The target is a DUF2922 family protein from Bacillota, or possibly one domain of it.

Target sequence: MKVLELKFDTEIGKIVTISISDPKPNLTPDQIKTAMTAIIDSDVFHKEGYKFTAINQARIVARDVTEFDLMS

Starting nanobody (VHH): EVQLVESGGRLVRTGGSLRLSCAASGSISSFNEMGWFRQAPGKEREVVALIFKNMVHTWHADFVKGRFTISRDNAKNTVYLQMNSLKPEDTAVYYCAAYSAARSRKYWGQGTQVTVSS

Modelled complex:
């Protein structure tokens, strides 16, 4: 399972992460940048005076699990 | 000129389901993002779910995850919010919104009332 993490700077100096589950495999950096810029400009995640001010980072996080049989 | 018209809000019982529709007068393919917001009495408007045109992705707020699903039909210029397992705390006016980066403009519908009885 993969999660696309979009990280934004905010007015108060905190970094806020917006997580999107199961991102499409062919996302380009330009598509991600365009979407993050639109999120900032539209101010859709404004919470109690916390405006997003700039793109901080974007990353895909994946977790792989390997289970070991420990019964003898 | 873009107009957004919500429909589908009504009274439902706890555990019920409801689908909201947001019809756009123009092509929804031109918006960078569209979504649903809600405002309960005495509370601030809060984002519920978004769909990102350029990334073809959806995002849902944690308080509705697993219960609500945003979707779109480009042929009908309509965005939907499927609401399942409704709770009394979901009672609010639900607003459709869209953002166009090209116009640097956010558009809002008039809202549709959803009431969930116990």

The site spans a target strand (Ile18 to Ser21), the following loop, a helix (Gln31 to Ser42) and a loop carrying Val44 and Phe45. Numbering is sequential along each chain, not by an antibody scheme. All structures and effects on binding described here are computed rather than measured. Each variant is built on the template, the best design up to that point.

## Variant 1

Taken together, N54S and W59V in CDR2 are predicted to disfavor binding strongly. The template's Trp59 rests on target Ile18 and Phe45, while its Asn54 only grazes the helix. The variant cannot be placed reliably, plausibly because valine is too small to replace the indole ring.

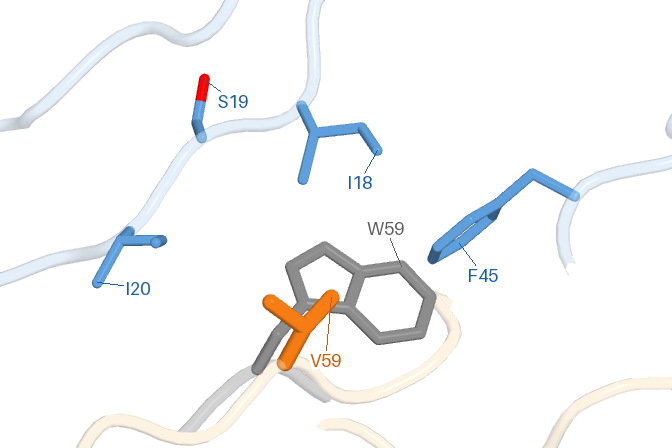
W59V, with the old side chain gray, the new one orange, and target Ile18, Ile20 and Phe45 blue. Each close-up shows one of several predicted models, with close polar atoms joined by dashes; the text counts only contacts that most of the models share.

## Variant 2

Carrying H57L in CDR2 and Y99R in CDR3, the binder is predicted to bind far worse than the template. Binder His57 had touched target Ile20, Pro23, Lys24 and Leu27 and hydrogen-bonded to the Lys24 backbone, while binder Tyr99 covered target Ala38, Asp41 and Ser42. No dependable pose emerges to show which change matters.

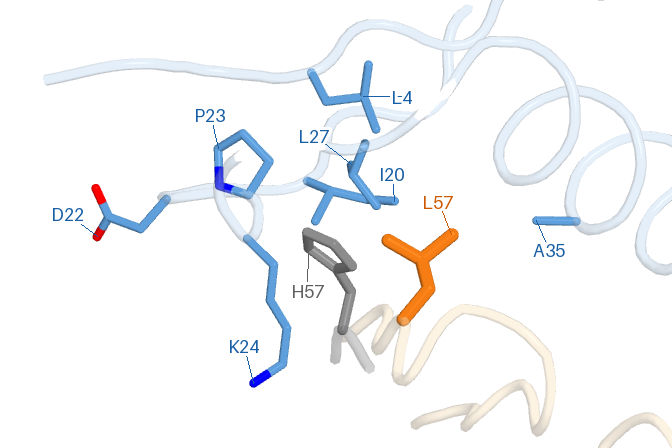
H57L near target Ile20, Pro23, Lys24 and Leu27.

## Variant 3

E33L in CDR1 with M55D in CDR2 is expected to leave the binder better able to bind, and both enter the template. Position 33 trades a hydrogen bond to target Ser42 for nonpolar contact with target Val44. Position 55 gives up target Leu27, Ile32 and Ala35 for a backbone hydrogen bond to target Lys24. Binder Phe52 and Val56 also gain packing, so the benefit may reflect a broader resettling.

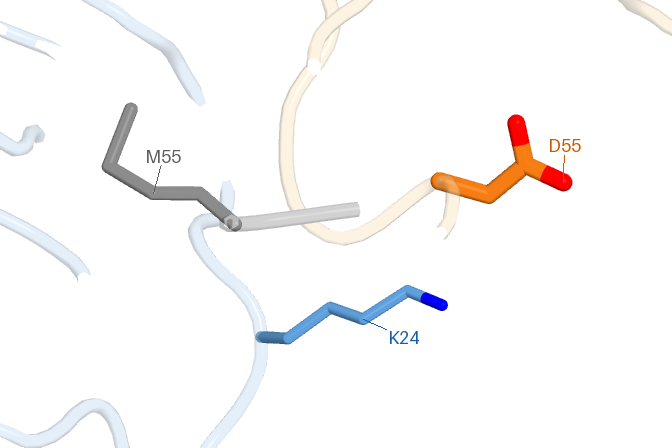
M55D beside target Lys24, with the earlier binder laid onto the new pose.

## Variant 4

As a pair, N54W and W59T are predicted to disfavor binding heavily. No credible complex results. Binder Asn54 was peripheral, so removing the large ring from target Ile18 and Phe45 is again the likelier cause.

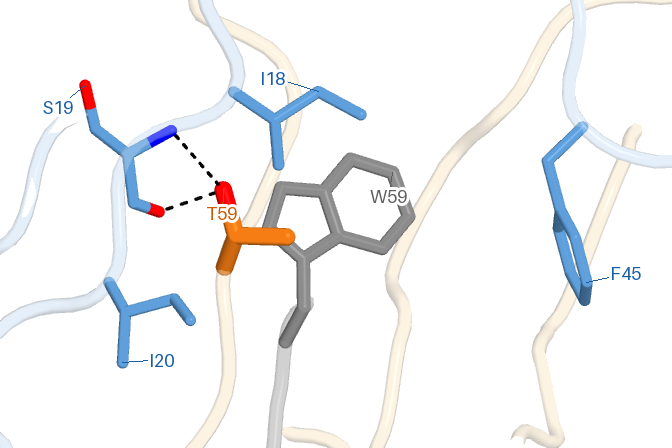
W59T near target Ile18, Ile20 and Phe45.

## Variant 5

With V56E and H57L in CDR2, the binder is predicted to bind better, and it becomes the template. Position 56 moves from target Leu27 to Lys24, whose charge may suit glutamate, and binder Leu57 retains contact with target Ile20. Since leucine is tolerated here, Y99R looks the likelier problem in variant 2, although the templates differ.

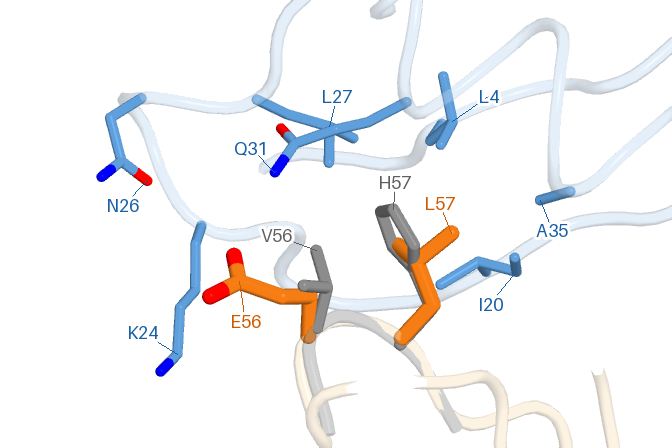
H57L and V56E among target Ile20, Lys24 and Leu27.

## Variant 6

L33P with Y99K is expected to leave the binder less able to bind. Position 33 shifts from target Val44 to Ala38 and Ser42. The lysine hydrogen-bonds to the backbone of target Asp41 but loses target Ala38, suggesting that a flexible chain replaces a flat ring poorly.

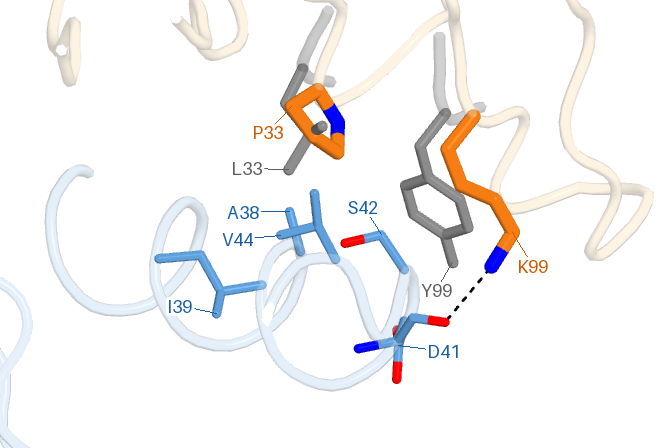
Y99K and L33P with target Ala38, Asp41, Ser42 and Val44.

## Variant 7

Together, W59H and the CDR3 substitution K106W are predicted to disfavor binding sharply. The template's Trp59 spans target Ile18, Ile20 and Phe45, and its Lys106 hydrogen-bonds to the backbone of target Ser42. The variant's placement is uncertain, and either the smaller, more polar histidine or the loss of lysine could be responsible.

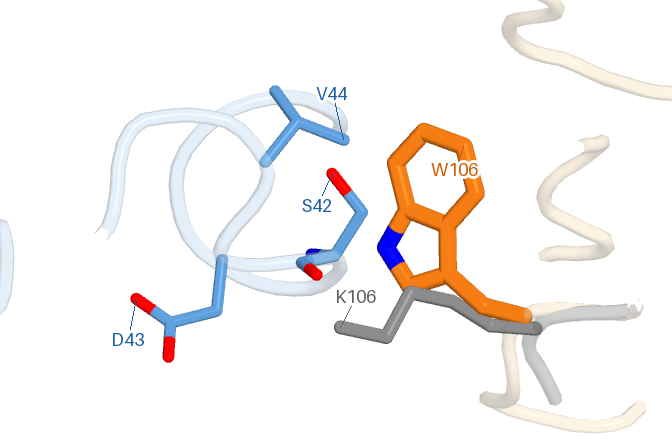
K106W near target Ser42, Asp43 and Val44, with the variant laid onto the earlier design's pose.

## Variant 8

Carrying L57F and Y99D, the binder is predicted to bind worse than the template. Position 57 leaves target Ile20 for Leu4, Leu27, Ile32 and Ala35, while the aspartate retains only target Ser42. Losing the tyrosine ring and adding negative charge near target Asp41 may outweigh the wider hydrophobic contact.

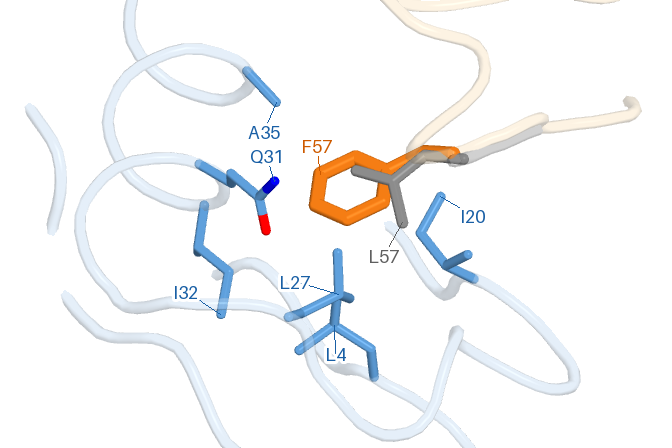
L57F among target Leu4, Ile20, Leu27, Ile32 and Ala35.

## Variant 9

L33S with E56S is expected to leave the binder about as able to bind, and the template stays. Position 33 loses steady contact, and position 56 moves from target Lys24 to Gln31. Binder Val47 picks up target Val44, perhaps compensating for the missing leucine.

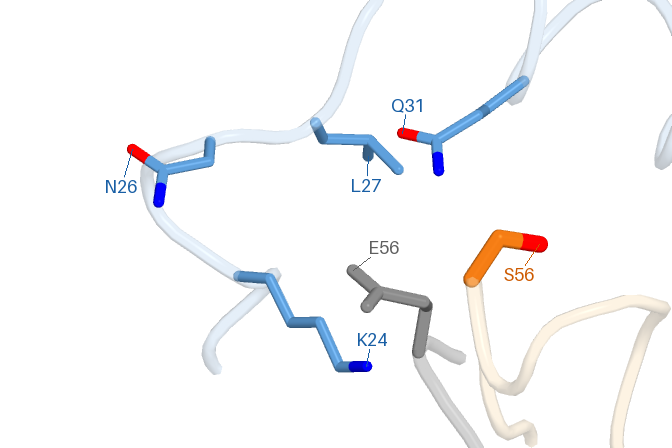
E56S near target Lys24, Leu27 and Gln31.

## Variant 10

Taken together, N32L in CDR1 and Y99W are predicted to be roughly binding-neutral, and neither is kept. The leucine settles on target Ala38, which position 99 gives up while still covering target Asp41 and Ser42. Another large aromatic ring therefore seems acceptable.

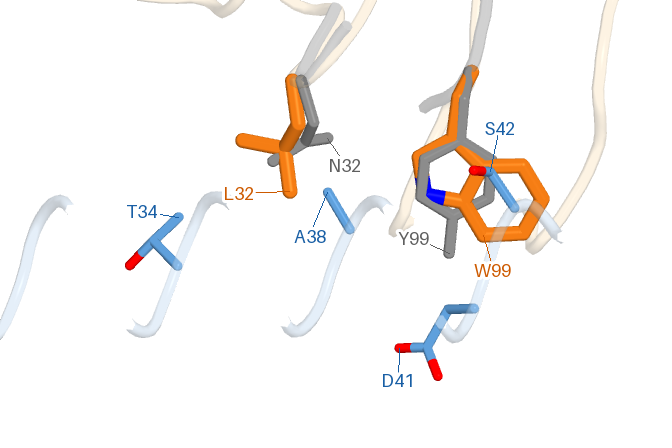
Y99W and N32L beside target Ala38, Asp41 and Ser42.

## Variant 11

With E56V and Y99F, the binder is predicted to bind better than the template and replaces it. The restored valine touches target Gln31 instead of Lys24, and binder Asp55 regains its backbone hydrogen bond to that lysine. Phenylalanine covers target Ala38, Asp41 and Ser42 as tyrosine did, so the hydroxyl seems dispensable, though neither substitution can be credited alone.

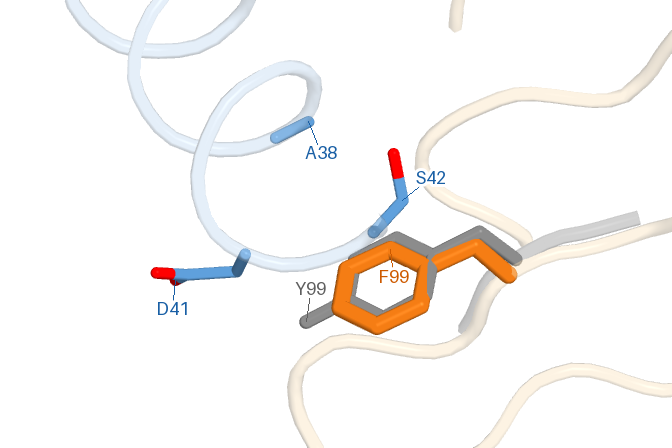
Y99F beside target Ala38, Asp41 and Ser42.

## Variant 12

F52L in CDR2 with K106R is expected to leave the binder less able to bind. Position 52 keeps target Ala35 but no longer reaches Ile39. The arginine adds a hydrogen bond to the backbone of target Asp43, apparently too little to offset the reduced packing on the helix.

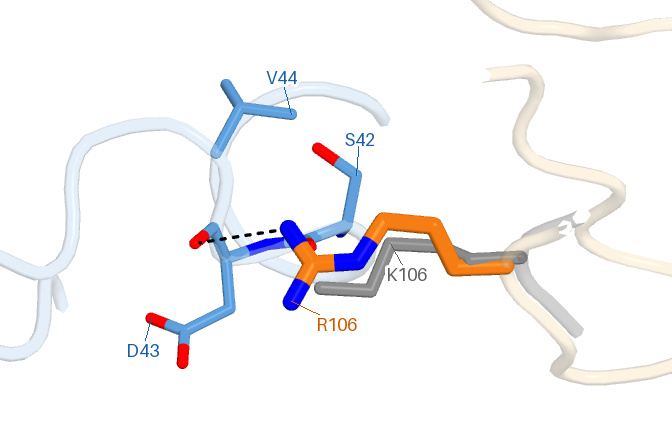
K106R near target Ser42, Asp43 and Val44.

## Variant 13

In combination, L33F and F99L are predicted to disfavor binding strongly. Position 33, which in this template lies on target Ala38 and Ile39, exchanges the latter for Ser42 and Val44. Binder Leu99 merely brushes the target, so a ring at 33 seems no substitute for one at 99.

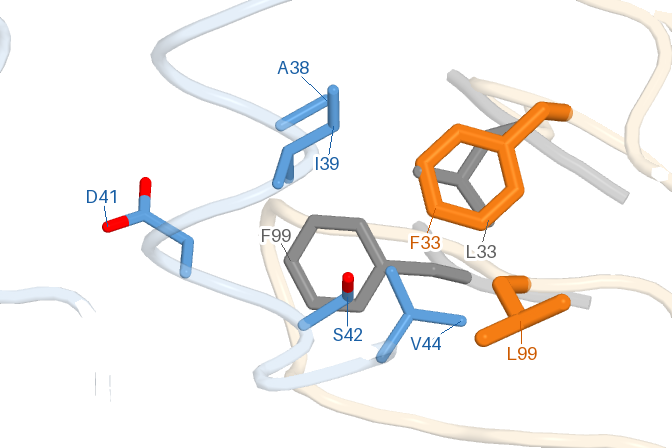
L33F and F99L with target Ala38, Ile39, Asp41, Ser42 and Val44.

## Variant 14

Carrying N32F and F99H, the binder is predicted to bind worse than the template. Its Phe32 reaches target Thr34, but its His99 loses target Ala38 and its Leu33 slips off target Ile39. Thinner nonpolar cover on this turn of the helix may explain the decline.

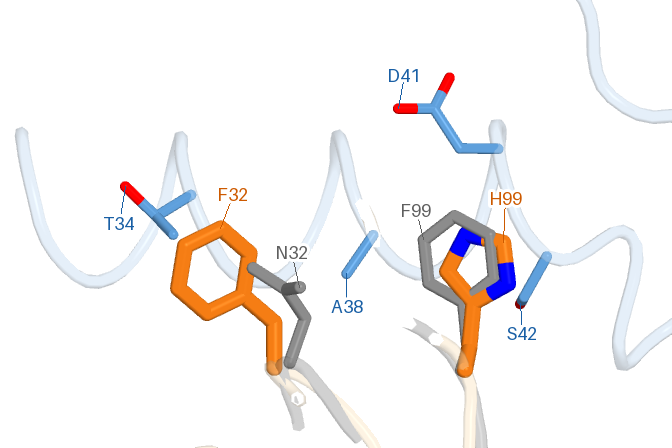
F99H and N32F near target Thr34, Ala38, Asp41 and Ser42.

## Variant 15

L33I with D55Y is expected to weaken binding. Isoleucine preserves the contacts with target Ala38 and Ile39, whereas tyrosine hardly meets target Lys24. The lost backbone hydrogen bond at position 55 is the more visible candidate for the cost.

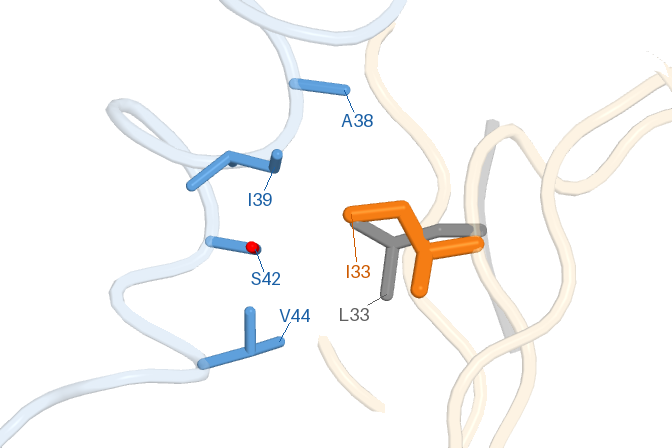
L33I near target Ala38, Ile39, Ser42 and Val44.

## Variant 16

As a pair, V56L and T58W in CDR2 are predicted to disfavor binding. The leucine keeps target Gln31, the tryptophan reaches target Lys24, and binder Glu46 gains a salt bridge with target Lys47. However, binder Leu33 and Phe99 lose target Ile39 and Asp41, respectively, and both meet target Val44. The added bulk may unsettle the fit along the helix.

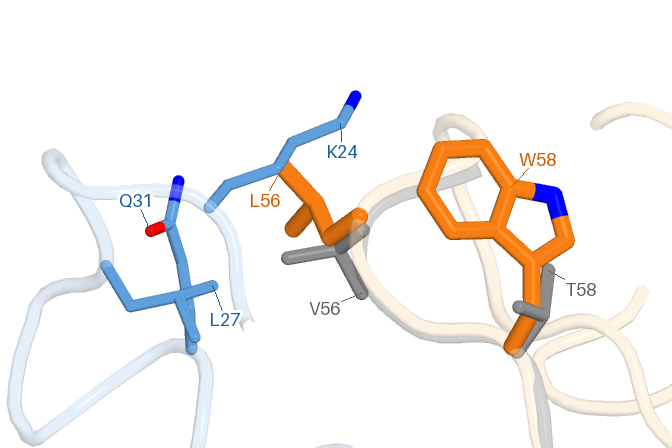
V56L and T58W beside target Lys24, Leu27 and Gln31.

## Variant 17

With L50F in CDR2 and F99N, the binder is predicted to bind far worse than the template. Position 50 keeps target Phe45 and takes over target Ile39 from binder Phe52. The asparagine hydrogen-bonds to the backbone of target Ala38 but packs only against Ser42. New polar contacts here and elsewhere seem unable to replace the ring.

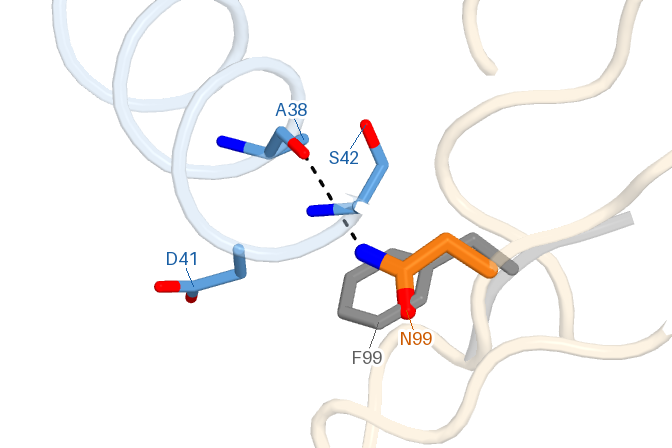
F99N beside target Ala38, Asp41 and Ser42.

## What the target wants

The best design is variant 11, which differs from the start by E33L, M55D, H57L and Y99F. It is predicted to bind far better than the start, with moderate confidence in the modelled interface.

Final sequence: EVQLVESGGRLVRTGGSLRLSCAASGSISSFNLMGWFRQAPGKEREVVALIFKNDVLTWHADFVKGRFTISRDNAKNTVYLQMNSLKPEDTAVYYCAAFSAARSRKYWGQGTQVTVSS

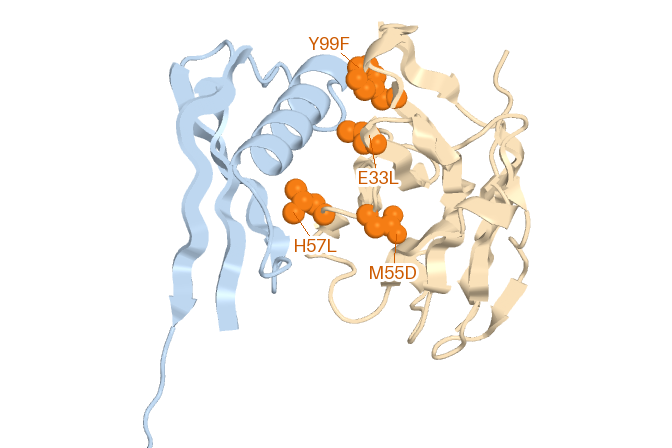
The final complex, with the target pale blue, the binder pale orange and side chains that differ from the start as orange spheres.

Because substitutions come in pairs, preferences at single positions are inferences. The predictions favor two aromatic anchors on the binder: tryptophan at 59 over target Ile18, Ile20 and Phe45, and phenylalanine or another large ring at 99 against the end of the helix.

They also favor nonpolar support, with binder Phe52 and Leu33 on the helix (though serine at 33 is tolerated in one pairing) and binder Leu57 against target Leu4, Ile20 and Leu27. Binder Phe37, Val47 and Leu50 cover the loop bearing target Val44 and Phe45. Binder Asp55 and Lys106 add backbone hydrogen bonds with target Lys24 and Ser42, respectively.

The predictions argue against shrinking position 52 or 59, placing charged, small polar or aliphatic side chains at 99, and adding bulk at 55, 56 or 58. New hydrogen bonds seem a poor exchange for aromatic packing on this helix.